# Recognition of a GGDEF domain protein by a helical minibinder

A lone histidine stands among the leucines of a largely helical site on the target, a GGDEF domain-containing protein from the Enterobacter cloacae complex. All structures and binding effects described here come from computation, not from experiment.

Target sequence: MIRLFAGLIGQYIQKESLVLQLREANAALITHSYTDALTGLPNRRAIFENLTTLFSLARHLSRNVMIAFIDLDDFKRINDQYGHEAGDRFLVQVGKRLTHEQTQDEIIGRLGGDEFLVASLSHSDDGDTSTEINAIKTRLNGLIAGEYGLGNATILYPGASLGVVIFDPHSTDEDSALRTEDLAMYQDKKGKSKTGFVALD

Starting binder, 85 residues: MKLIEILEELEEAFEEAIEILFESIEEVEEEKKEFKQMKKNGEEVDPEDVKIADELFFMLLMTIINLNILKRELKRMREELEEEQ

A model of the two together, with the target as the first chain:
């Protein structure tokens, strides 16, 4: 530990003032160009850049990449029944729930509309990906399901459709991974009963 | 041309910082693997050391991501200035 920190400190001091100044200046640029205005999460552009880096790191570290594609079922119905402002409040609360119990190595963003994405380096060794996939699905829907106060109504939301995939970064890149979204979502929706949200009194 | 040269120097500085951070994150990954092996061997591992390694890994990961974004934006700015000339 001490030897690792000494090495990091020495390299960091050499570049520290430039990196810190640019990190602070970067905060405003990232907010304007790379942030979803409604939820404050990384937007589609930021997600692509973050995934490019994540895949590069995964290749360097010989680890896999986990991506969870999230589709909020019945979002149009929430808008139609309770109005656009209620739909916006729903999206904001989903974003907050996804980040509230975020593990420290997850990238979270909104692709647009009712679509969100979570990505990380895979936590499992090769060969046991189904356990990790199921754990991620359970955790994410545990965050997303529940009561939502929409201002003019309260609903009980049953959870999202989740397409969770573990990618080998040596055979897949970020662009190819994003193109699997439709297939991953189709397989998730095929395997589960359709349920809707319930208005609460 | 001076602004273009400054942007080129910043792009190079960010590339160098990213390379150093790739080496650093690999070292942290190796330390985390050693902690896991020590636990499997029944050796004591200070839980604060594990927590620090996890936090450092995340900080390095997010820093690398942000630097790549900024490097790419600097490159875009330089290319726009070059096209205006």

The binder's first helix meets that histidine, His60, and the target's nearby Leu57, Leu61 and Arg63. Its second helix extends from the same leucines toward the target's Tyr34, Arg45 and Glu49. Each variant is made from the current lead, the best design so far.

## 1. Glutamate 26 to aspartate

Glu26, on the binder's first helix, hydrogen-bonds to target His60. The variant is predicted to bind more loosely than the current lead. No reliable pose emerges; the shorter side chain may reach the histidine less well, at a cost to this particular interface.

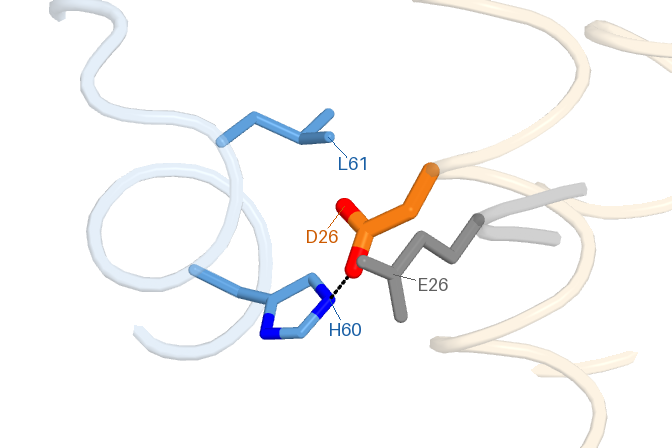
Glutamate 26 to aspartate beside target His60 and Leu61, with the old side chain gray, the new one orange and target residues blue. The close-ups each come from a single predicted structure, whose polar contacts are dashed; the discussion ignores those that don't recur across predictions.

## 2. Isoleucine 64 to arginine

Ile64, on the binder's second helix, rests against target Leu57. Frankly, the arginine variant looks like a step backward in the prediction. Its placement is uncertain, but a charged group probably makes a poor partner for leucine.

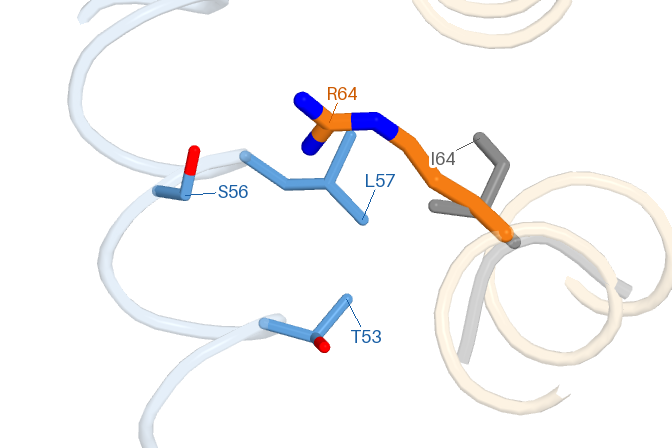
Isoleucine 64 to arginine, overlaid on the earlier pose, with target Thr53, Ser56 and Leu57.

## 3. Glutamate 29 to histidine

The binder's Glu29, in the first helix, touches target Leu61 and forms a salt bridge with target Arg63. The short version for histidine: worse predicted binding. The complex is not modelled with confidence, though losing the charge that pairs with the arginine is a plausible cause.

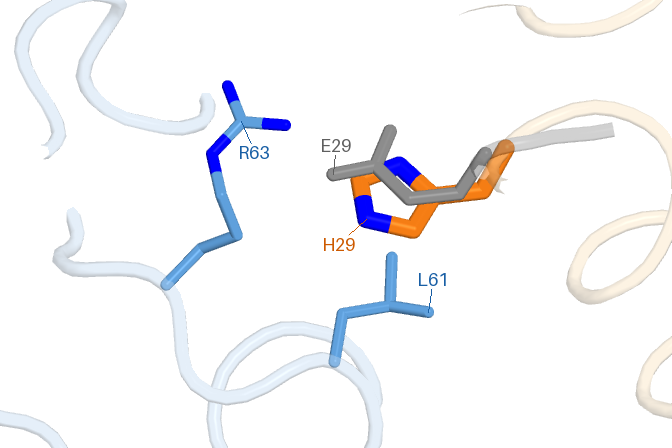
Glutamate 29 to histidine, with target Leu61 and Arg63.

## 4. Glutamate 26 to arginine

Here binder Glu26, the hydrogen-bond partner of target His60, becomes long and positive. When arginine is introduced, predicted binding should stay about the same, and the lead is unchanged. No dependable pose explains this tolerance, which suggests that negative charge is not essential here.

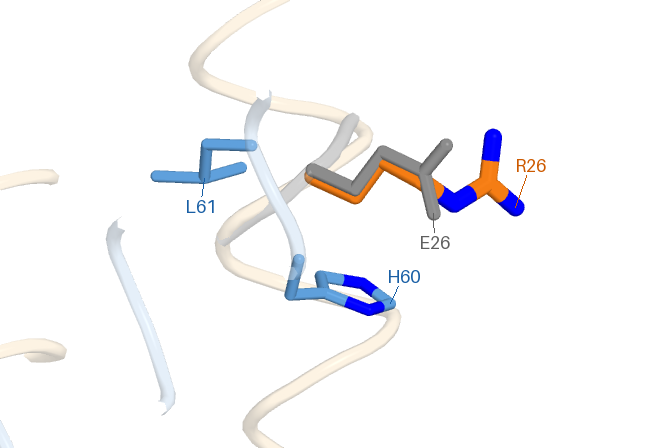
Glutamate 26 to arginine, overlaid on the earlier pose, with target His60 and Leu61.

## 5. Leucine 10 to isoleucine

Leu10, in the binder's first helix, only grazes target Leu18 and Leu22. The substitution seems to do little to computed binding and is not kept. The binder shifts, and isoleucine finds no lasting contact, so there is probably little at stake between these isomers.

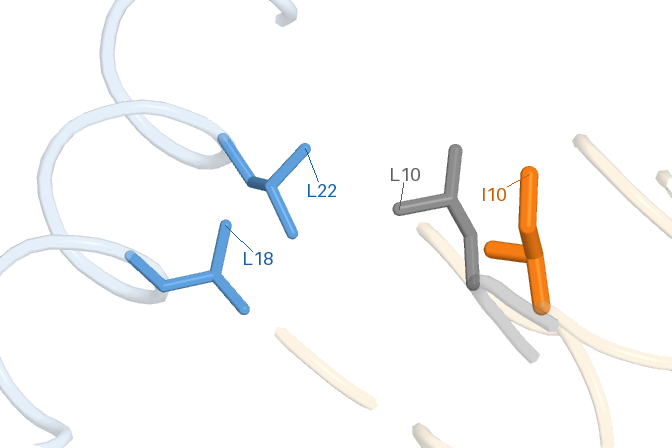
Leucine 10 to isoleucine, with target Leu18 and Leu22.

## 6. Leucine 70 to glutamate

Leu70, on the binder's second helix, lies against target Asn26. Once glutamate is in the sequence, affinity is expected to be higher, and this variant becomes the current lead.

Glu70 lies along target Arg23 and forms a salt bridge with it. The binder also moves, bringing its Asn68 onto target Thr53 and its Glu73 onto target Ile30. The gain probably comes from giving the arginine a counter-charge, perhaps helped by the new seating.

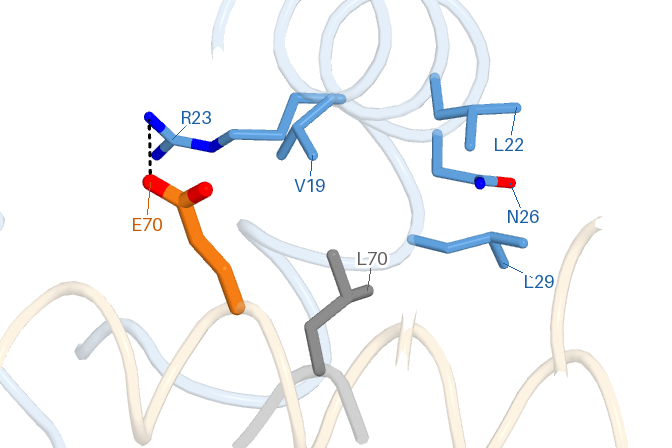
Leucine 70 to glutamate, with target Val19, Leu22, Arg23, Asn26 and Leu29.

## 7. Serine 24 to tyrosine

Ser24, in the binder's first helix, has no consistent partner on the target. The tyrosine variant is modelled as a looser binder than the current lead. It has no well-defined pose, and the contacts do not explain the loss.

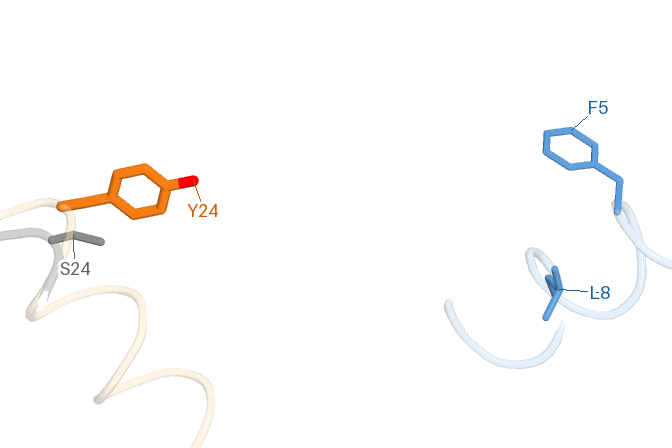
Serine 24 to tyrosine, with target Phe5 and Leu8.

## 8. Glutamate 29 to lysine

This substitution reverses the charge of binder Glu29, which contacts target Leu61 and pairs with target Arg63. Plainly put, the prediction looks like a large step backward. The geometry is unresolved, but lysine would replace attraction to the arginine with repulsion. That fits the milder loss with mostly neutral histidine in the earlier lead.

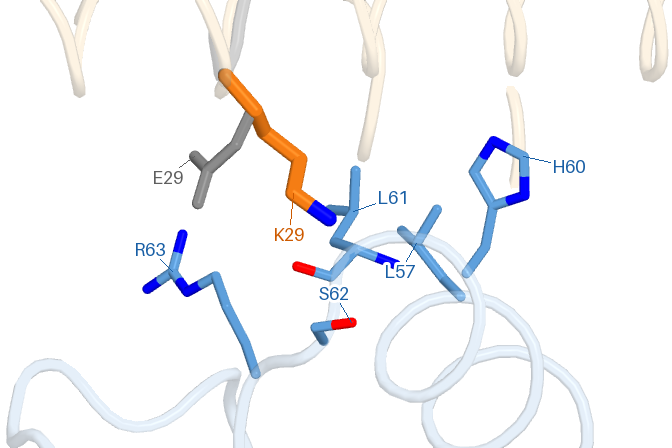
Glutamate 29 to lysine, overlaid on the earlier pose, with target Leu57, His60, Leu61, Ser62 and Arg63.

## 9. Glutamate 70 to aspartate

Binder Glu70, salt-bridged to target Arg23, keeps its charge but loses a methylene group. In brief, predicted binding is worse. With no trustworthy pose, the reason is an inference: the acid may need glutamate's length to meet the arginine well.

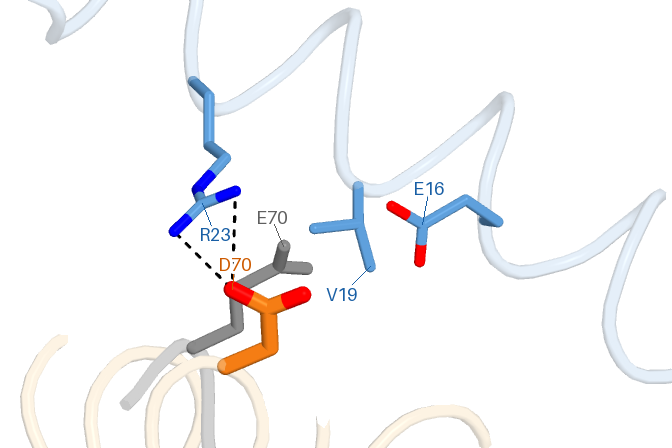
Glutamate 70 to aspartate, with target Glu16, Val19 and Arg23.

## 10. Leucine 74 to alanine

Leu74, on the binder's second helix, just brushes target Leu22. When it is trimmed to alanine, modelled binding should remain much the same, and the lead keeps leucine. Ala74 makes no persistent contact, suggesting that the original touch contributes little.

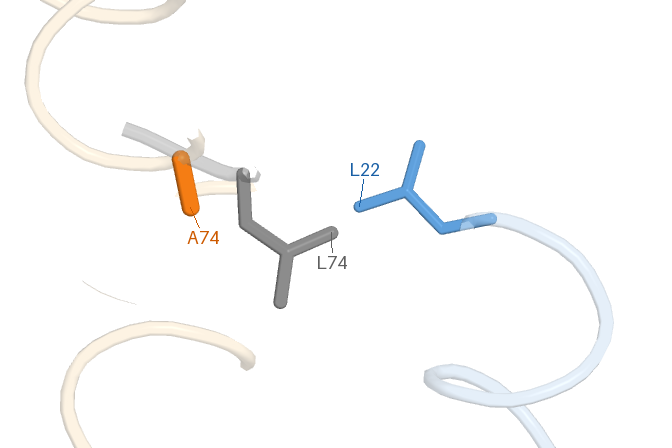
Leucine 74 to alanine, with target Leu22.

## 11. Arginine 72 to phenylalanine

Arg72, on the binder's second helix, leans on target Glu49, although their salt bridge from the starting design is absent in the current lead. The substitution seems to help predicted binding, and it is carried forward with Glu70.

Phe72 still rests on target Glu49, and the pose adjusts. Binder Leu3 reaches target Leu22, binder Glu26 meets target Leu61, and binder Asn68 hydrogen-bonds to target Thr53. A rigid ring may cover the glutamate's aliphatic stem better than a flexible arginine does, though the distant contacts could matter as much.

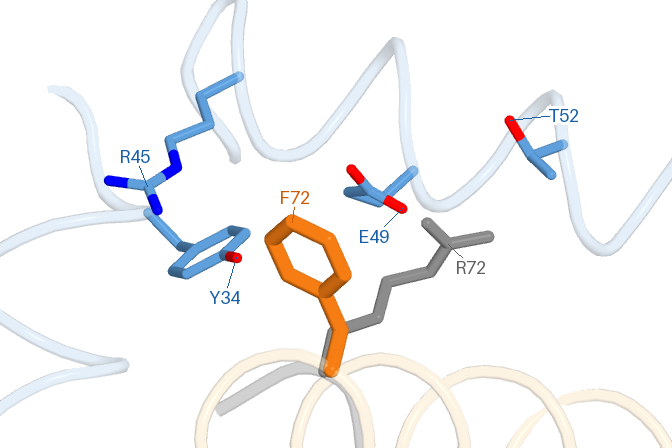
Arginine 72 to phenylalanine, with target Tyr34, Arg45, Glu49 and Thr52.

## 12. Leucine 3 to tyrosine

Leu3, near the start of the binder's first helix, now touches target Leu22. Once tyrosine takes its place, affinity is predicted to be lower. Tyr3 holds no stable contact with the target, so the larger, more polar ring apparently gives up a small hydrophobic contact without replacing it.

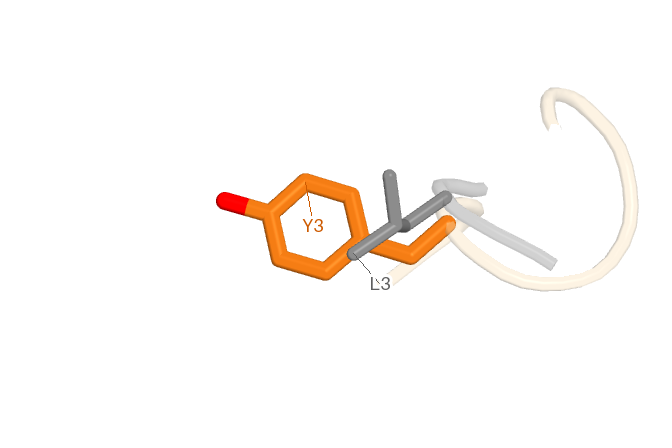
Leucine 3 to tyrosine, with the old binder laid onto the new pose and no target residue near enough to draw.

## 13. Phenylalanine 57 to valine

Phe57, on the binder's second helix, sits against target Leu61 and the strand residue Leu121. The valine variant is computed to bind far more loosely than the current lead. No convincing pose results; valine is probably too short to span the two leucines, and its branching suits a helix less well.

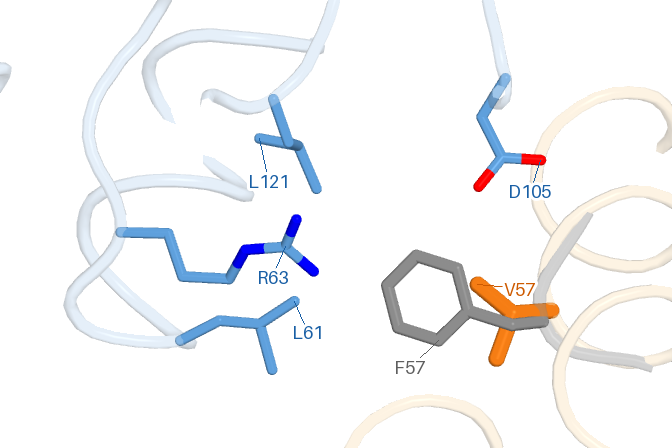
Phenylalanine 57 to valine, overlaid on the earlier pose, with target Leu61, Arg63, Asp105 and Leu121.

## 14. Phenylalanine 57 to tryptophan

The same binder ring, lying against target Leu61 and Leu121, is now enlarged. In candid terms, this looks like a major setback for predicted binding. Placement is again uncertain, but the indole may be too bulky. Together with valine, it suggests a space closely matched to phenylalanine.

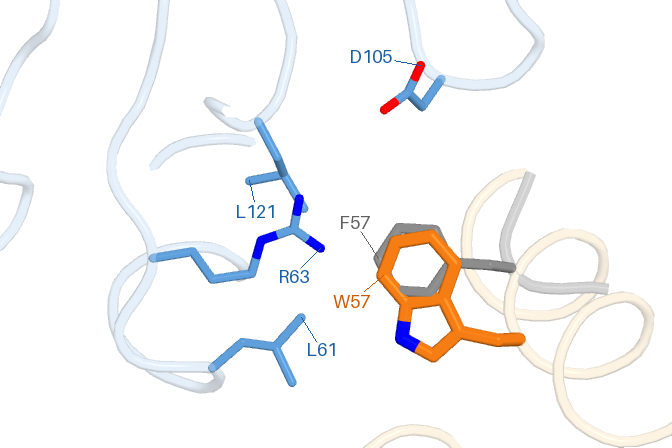
Phenylalanine 57 to tryptophan, with target Leu61, Arg63, Asp105 and Leu121.

## 15. Glutamate 70 to tyrosine

In the current lead, binder Glu70 pairs with target Arg23, makes a backbone hydrogen bond with target Asn26 and touches target Ile30. The short account for tyrosine: much worse predicted binding.

Tyr70 still contacts target Arg23 and Ile30, but the salt bridge is gone. The binder shifts, its Leu3 leaving target Leu22 and its Leu74 leaving target Asn26. Taken with leucine and aspartate, this suggests that the position needs both charge and reach.

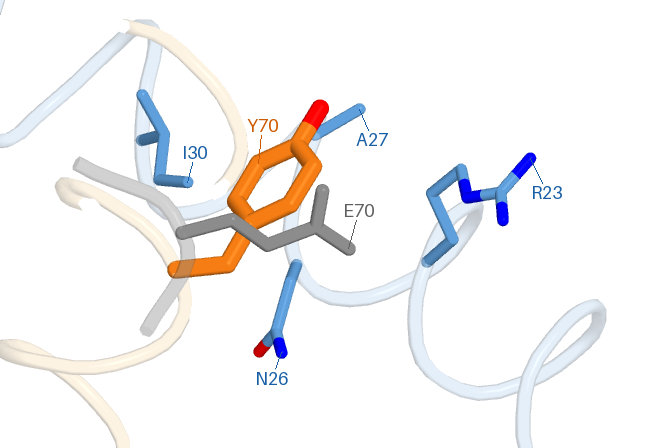
Glutamate 70 to tyrosine, with target Arg23, Asn26, Ala27 and Ile30.

## 16. Leucine 61 to phenylalanine

The binder's own Leu61, on the second helix, contacts target Asp105 in the current lead. When phenylalanine is introduced, predicted binding should strengthen greatly, and the variant becomes the current lead.

Phe61 reaches target Leu54 and Leu57 on a helix, and target Asp105 and Glu106 on a loop. Binder Phe57 also gains contact with target Asp105, and binder Ile69 with target Glu49. The ring probably fills a space between helix and loop that leucine leaves partly empty, burying more hydrophobic surface.

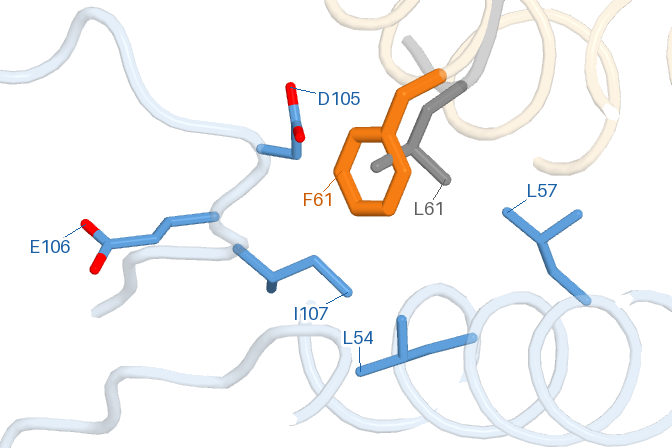
Leucine 61 to phenylalanine, with target Leu54, Leu57, Asp105, Glu106 and Ile107.

## 17. Glutamate 26 to aspartate

Binder Glu26 now lies against target His60 and Leu61, still hydrogen-bonding to the histidine. Shortening it seems to make little difference to predicted binding, so the lead keeps glutamate.

Asp26 retains the contact with target Leu61 but loses the histidine. The same substitution is unfavorable in the starting design, so the remodelled interface may depend less on this hydrogen bond.

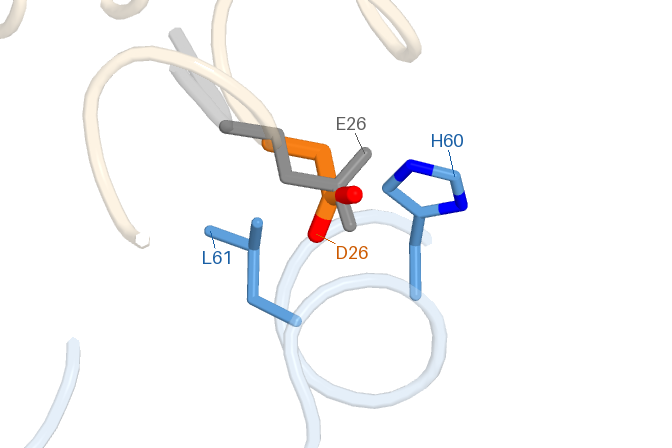
Glutamate 26 to aspartate, with target His60 and Leu61.

## The resulting design and its site

The best design is variant 16, which combines leucine 70 to glutamate, arginine 72 to phenylalanine and leucine 61 to phenylalanine. It is predicted to bind far better than the starting design, and its interface is modelled with confidence.

Final sequence: MKLIEILEELEEAFEEAIEILFESIEEVEEEKKEFKQMKKNGEEVDPEDVKIADELFFMLFMTIINLNIEKFELKRMREELEEEQ

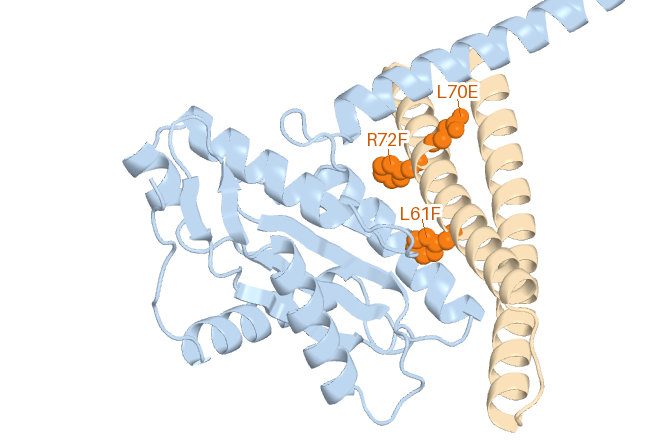
The final complex, with the target pale blue, the binder pale orange and side chains that differ from the start as orange spheres.

The predictions favor an aromatic core on the binder's second helix: Phe57 against target Leu61 and Leu121, and Phe61 between the target's leucine-rich helix and its Asp105 loop. Farther along, they prefer phenylalanine to arginine at binder position 72, beside target Tyr34 and Glu49. Two binder glutamates flank the core, Glu29 pairing with target Arg63 and Glu70 with target Arg23.

Binder positions 10 and 74 tolerate the substitutions tried, while tolerance at position 26 depends on the side chain and the surrounding design. The predictions argue against resizing the binder's Phe57, removing or reversing the charge of Glu29, shortening or neutralizing Glu70, replacing hydrophobic Ile64 with arginine, and placing tyrosine at position 3 or 24. What they favor is closely fitted hydrophobic packing, flanked by acids long enough to reach the target's arginines.